A minibinder against a Wolbachia leucine-rich repeat protein

A loop tryptophan is the most distinctive residue of the site studied here, on a leucine-rich repeat domain-containing protein from Wolbachia. Beside it lie helices bearing phenylalanines, an isoleucine and acidic side chains. The binder has 65 residues. All structures and effects on binding described below come from computational prediction, not measurement.

Target sequence: MRCQLKYLHSILTEGKVDFSEYVHNQALTISDINTKINVKELANFLQSKKDIKELNLINVEVDSKDIKELGKLTHLTSLTLRNNKLGFEGAGYIGQGNLPNLTLLEISNNHIGDIGFAFLIGSKRLPNLTLLNVENNNIVGVWRHHYGGDIALKNLT

Starting binder sequence: MDIDVVGEGDFVYLSIGEDTYVEIEKSDVREVLREIDRPLADPNTSDEGRELLEELRERFEEFLQ

In the starting model, the binder's third strand and first helix meet the tryptophan, Trp143. Its second helix rests on the target's Phe88, Ile115 and Phe119, and the loop between its helices reaches Glu89. Each design modifies the best design so far, initially the starting binder.

1. The predicted affinity of the M1P+L52R variant comes out behind that of the starting binder. Previously, the binder's N-terminal Met1 lay against the target's Gln96, and Leu52 in the second helix against Phe119. The variant cannot be placed reliably. A charge at a hydrophobic contact is a plausible cause, but the proline may contribute.

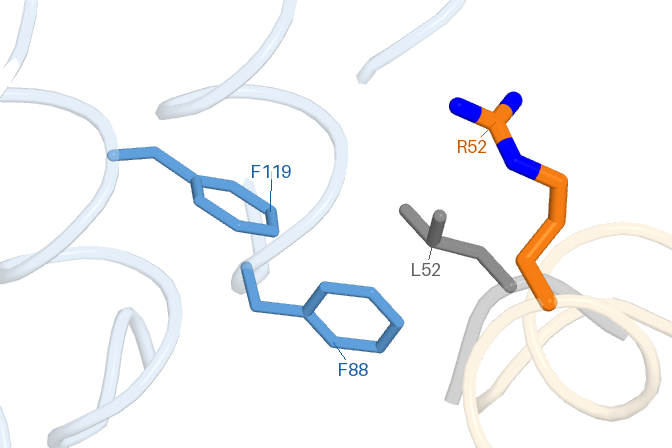
L52R near target Phe88 and Phe119, with the variant laid onto the earlier pose; close-ups show old side chains in gray, new ones in orange and target residues in blue. Only one of the repeated predictions is pictured each time, with dashes for its possible hydrogen bonds; only those that persist from model to model count as bonds in the text.

2. For the binder carrying I16Y, predicted association with the target is on par with the starting binder. Ile16, in the second strand, packs against the target's Phe119. Tyrosine keeps that contact and adds a backbone-mediated hydrogen bond with Gln96, to no evident benefit. The change is not retained.

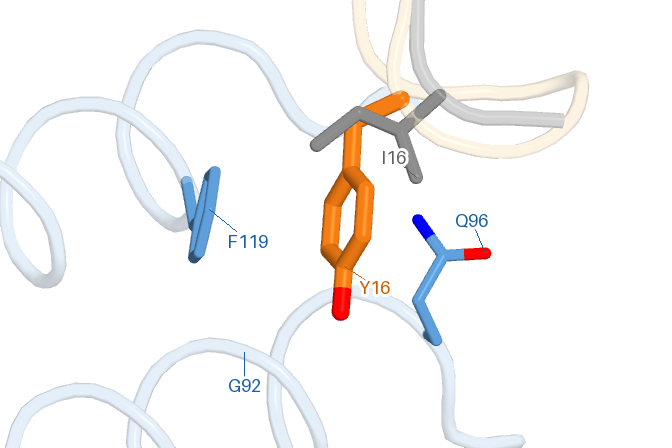
I16Y with target Gly92, Gln96 and Phe119.

3. Following E18F+E35L, the target is expected to be bound less well. The binder's loop residue Glu18 only grazed Lys124, and phenylalanine finds no stable partner. Glu35, in the first helix, hydrogen-bonded to the target's Trp143 and the backbone of Val142, whereas leucine merely touches Asp114. Losing these bonds may outweigh removing the repulsion between Glu35 and Asp114, although neither change is isolated.

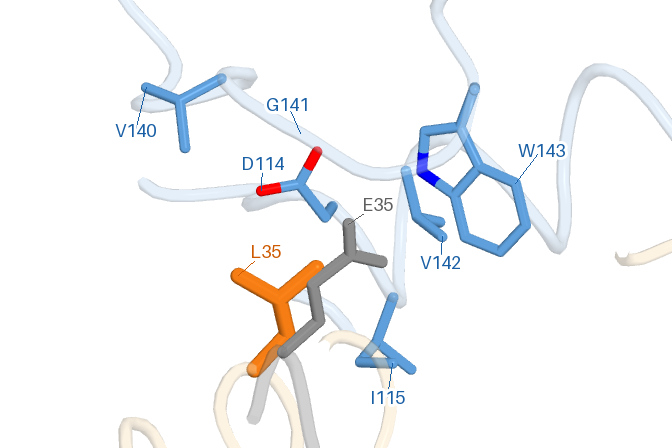
E35L with target Asp114, Ile115 and the stretch from Val140 to Trp143.

4. The E35H+L52Y variant falls far behind the starting binder in predicted affinity. It replaces both the hydrogen-bonding glutamate and the leucine facing the target's Phe119 with rings. No dependable pose emerges, so the loss cannot be traced to particular contacts.

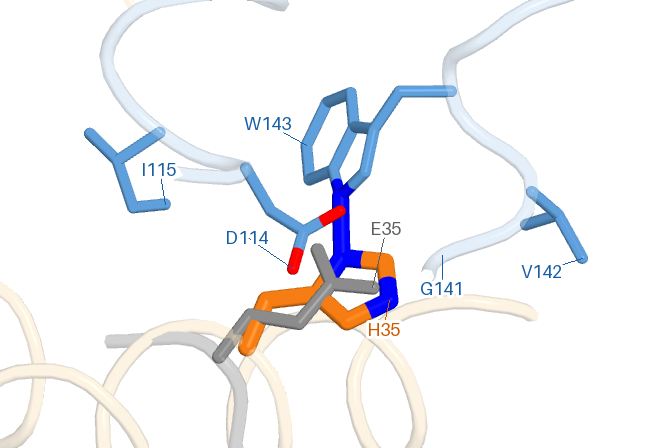
E35H with target Asp114, Ile115, Gly141, Val142 and Trp143.

5. With G49K, modelled association is disfavored. Gly49, in the binder's second helix, lies just within reach of the target's Phe88 and Glu89. Lysine packs against Glu89, but the binder adopts a different pose. This suggests too little room for a long side chain, even one of complementary charge.

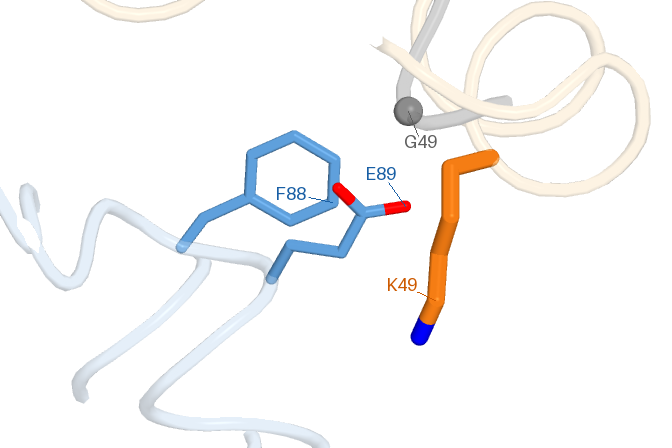
G49K with target Phe88 and Glu89.

6. After V22M+L53V, the target is predicted to be held more weakly. The binder's Val22, in the third strand, packed against Trp143, and Leu53, in the second helix, against Phe88 and Ile115. The variant's placement is uncertain. Since both replacements are hydrophobic, shape probably matters at one or both positions.

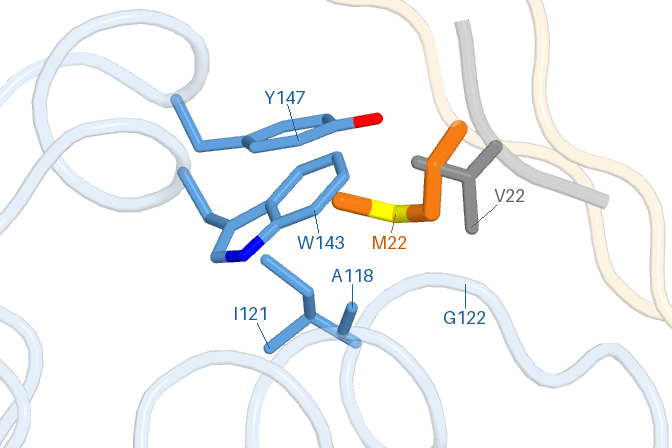
V22M with target Ala118, Ile121, Gly122, Trp143 and Tyr147.

7. The S46K variant trails the starting binder in computed affinity. Ser46, in the loop between the binder's helices, hydrogen-bonds to the target's Glu89 through both backbone and side chain. Lysine loses these bonds and only brushes Ser64 and Glu89. A short hydroxyl side chain apparently suits this carboxylate better than a flexible cation does.

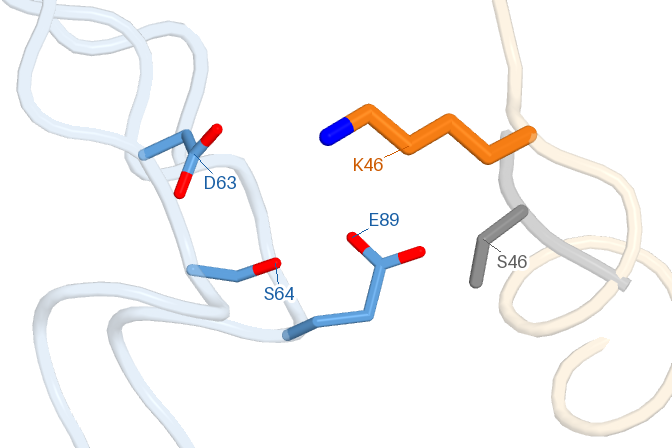
S46K with target Asp63, Ser64 and Glu89.

8. For the binder carrying T20N+P39N, predicted association is favored over the starting binder, and this becomes the best design so far. In the third strand, Thr20 simply packed against the target's Gly122; asparagine adds a hydrogen bond to its backbone and touches Lys124. Asn39, in the first helix, meets Phe88 as proline did. The binder's Glu23 gains backbone pairing with Arg144, while its Asp19 loses a backbone bond to Lys124 and a salt bridge to Arg125. The strand may be better seated, but neither change can be credited alone.

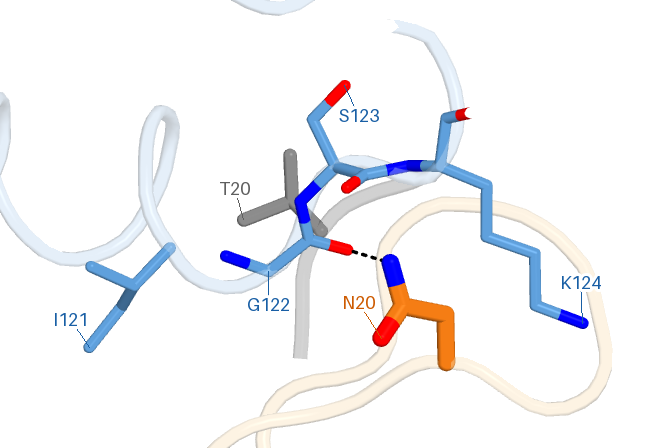
T20N with target Ile121, Gly122, Ser123 and Lys124, the old binder laid onto the new pose.

9. Following F11Y, the target is expected to be bound about as well as by the best design so far. Phe11, in the second strand, packs against the target's Arg144. Tyrosine makes no persistent contact, and the binder's Glu25 loses its salt bridge to that arginine. These contacts seem dispensable, and Phe11 stays.

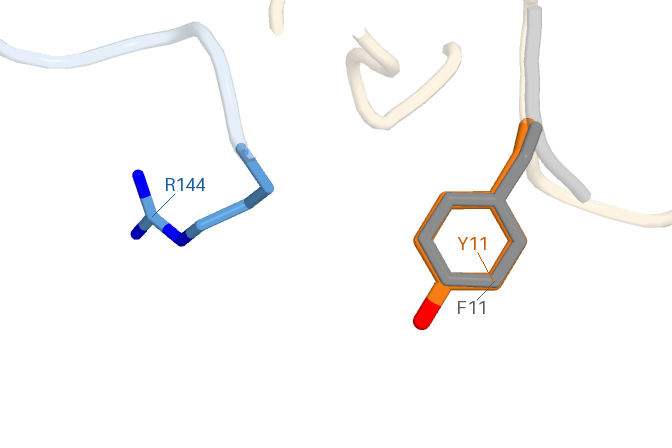
F11Y with target Arg144.

10. The predicted affinity of the E23L variant comes out behind the best design so far. Like glutamate, leucine in this third-strand position pairs with the backbone of the target's Arg144 and packs against that residue, and it also reaches His146. Farther away, the binder's Glu48 loses a salt bridge with Lys68 and a hydrogen bond with Tyr93. The local contacts do not explain the decline, although an acid may better suit the neighboring arginine.

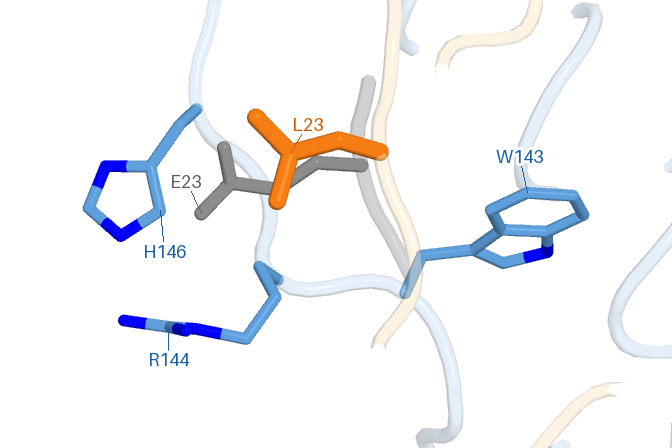
E23L with target Trp143, Arg144 and His146.

11. With G49R+L52A, modelled association is strongly disfavored, and no reliable pose is found. In the binder's second helix, arginine replaces the glycine close to the target's Phe88 and Glu89, while alanine shortens the side chain that met Phe119. Crowding, lost packing or both could be responsible.

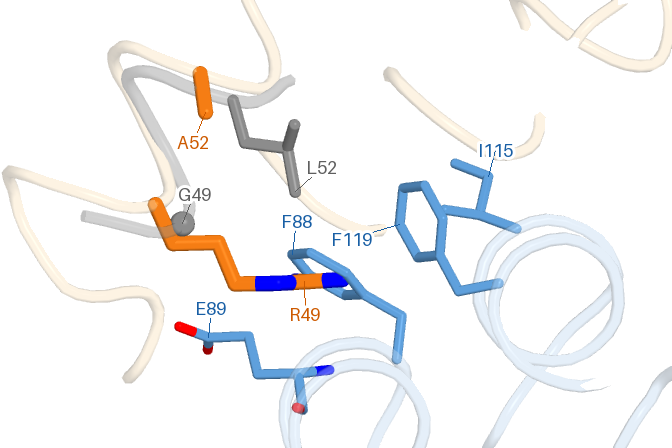
G49R+L52A near target Phe88, Glu89, Ile115 and Phe119, with the variant laid onto the earlier pose.

12. After E35F, the target is predicted to be bound less well. In the best design so far, the binder's Glu35 hydrogen-bonds to the backbone of Asp114 and Ile115, at the start of a target helix where exposed amides can welcome a carboxylate. Phenylalanine packs against Asp114, Gly141 and Trp143 but cannot make those bonds, and the pose shifts. This lone change suggests that the glutamate's bonds are worth the nearby like charge.

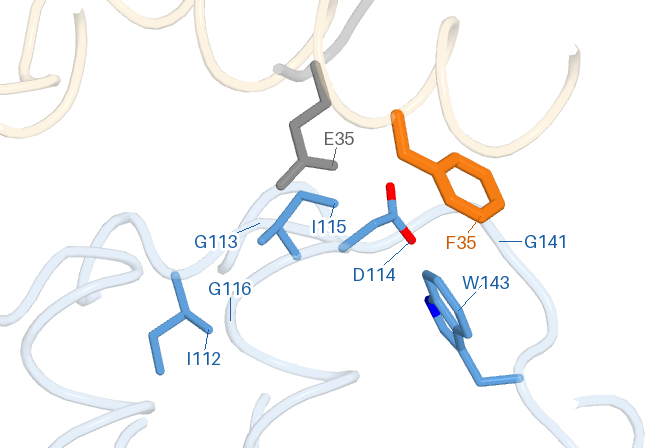
E35F with target Ile112 to Gly116, Gly141 and Trp143.

13. The I16Y+T45V variant comes out ahead in predicted affinity and becomes the best design so far. Where the binder's Ile16 only packed against Phe119, tyrosine also touches Gly122 and hydrogen-bonds to the target backbone at Ala118, Phe119, Gly122 and Ser123. Val45, in the interhelical loop, meets Phe88 as threonine did, and the binder's Tyr21 regains backbone pairing with Gly122. I16Y was neutral in design 2, so any benefit from it presumably depends on the intervening changes or on Val45.

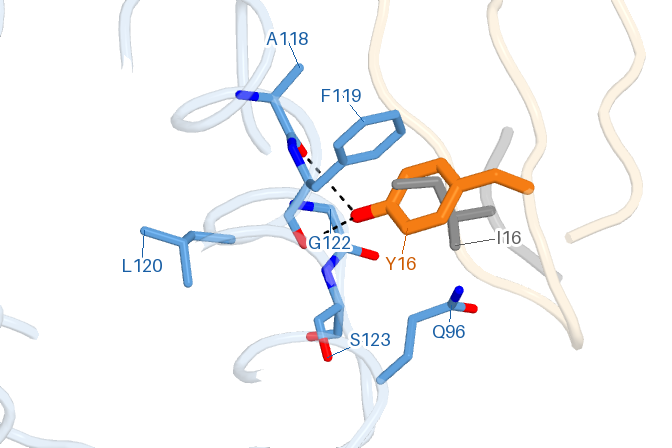
I16Y with target Gln96, Ala118, Phe119, Leu120, Gly122 and Ser123.

14. For the binder carrying I24A, predicted association is favored over the best design so far, and the change is kept. Ile24, in the third strand, touched the target's Val142 and Trp143. Alanine retains only the tryptophan contact, while the binder's Glu31 now reaches Val140. The smaller side chain may let the first helix settle against this target loop.

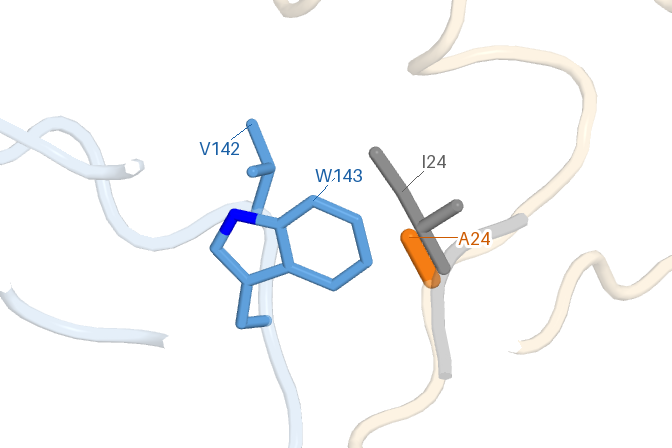
I24A with target Val142 and Trp143.

15. Following N44S+V45T, the target is expected to be bound about equally well, and neither change is adopted. In the binder's loop, residue 44 skims Glu89 and residue 45 packs against Phe88, both before and after. Restoring threonine at no clear cost hints that Tyr16 mattered more in design 13, though the accompanying serine leaves some doubt.

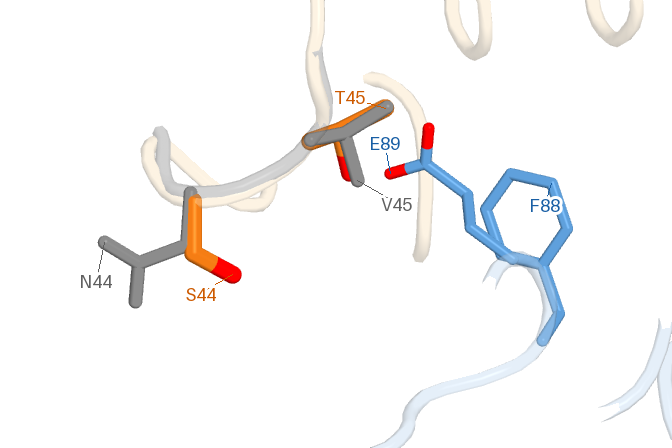
N44S+V45T with target Phe88 and Glu89.

16. The computed affinity of the S46T variant comes out even with the best design so far. Threonine preserves serine's hydrogen bonds to the target's Glu89 and adds packing, while the binder's Gly49 gains a backbone bond to the same glutamate. Unlike lysine, it keeps the hydroxyl, which may be what counts. Ser46 remains.

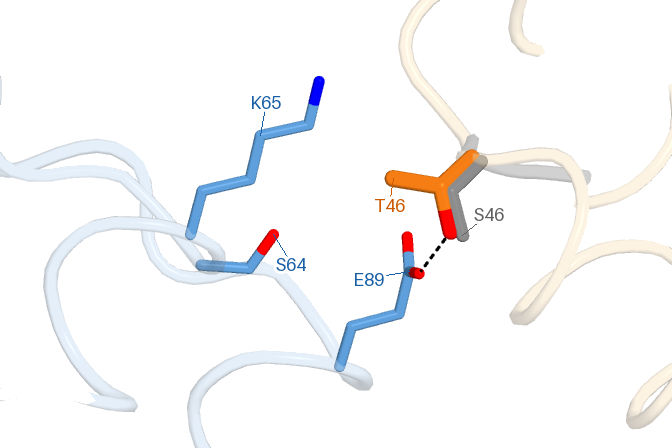
S46T with target Ser64, Lys65 and Glu89.

17. With E35N+L52W, modelled association is strongly disfavored. The binder's Asn35, shorter than glutamate and uncharged, touches Ile115 but loses the hydrogen bonds to the target backbone. Trp52 still packs against Phe119, as leucine did. The lost bonds offer one explanation, and the bulk of tryptophan may add to it.

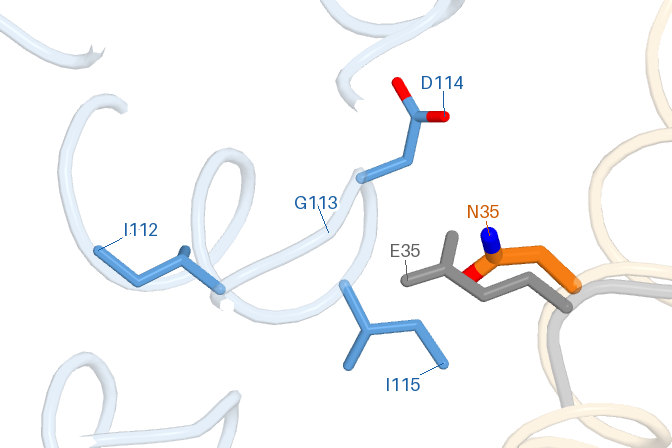
E35N with target Ile112, Gly113, Asp114 and Ile115.

The best design overall is design 14, which carries I16Y+T20N+I24A+P39N+T45V. It is predicted to bind far better than the starting binder, and its interface is modelled with confidence.

Final binder sequence: MDIDVVGEGDFVYLSYGEDNYVEAEKSDVREVLREIDRNLADPNVSDEGRELLEELRERFEEFLQ

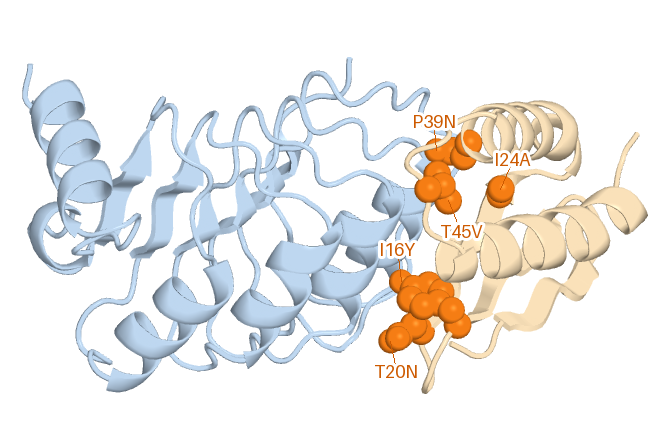
The final complex, with the target in pale blue, the binder in pale orange and side chains that differ from the start as orange spheres.

The predictions favor a binder that combines hydrophobic packing with hydrogen bonds to the target's backbone. Around the target's Trp143, the binder places Leu14, Val22, Val32 and Phe60, with alanine preferred to isoleucine at position 24. Its Tyr16, Asn20 and Tyr21 bond to the target backbone between Ala118 and Lys124, although their separate contributions are unresolved. Glutamate is favored at position 35, facing the backbone of Asp114 and Ile115, and over leucine at position 23, beside Arg144 and His146.

At the other end of the site, the predictions favor serine or threonine at binder position 46 for the target's Glu89, and glycine at 49. Leu52 and Leu53, which cover the target's Phe119 and Phe88, are best left in place: every design replacing either is predicted to bind less well, though always alongside another change. The changes to avoid are long basic side chains near Glu89, loss of the carboxylate at position 35, and added bulk at position 24.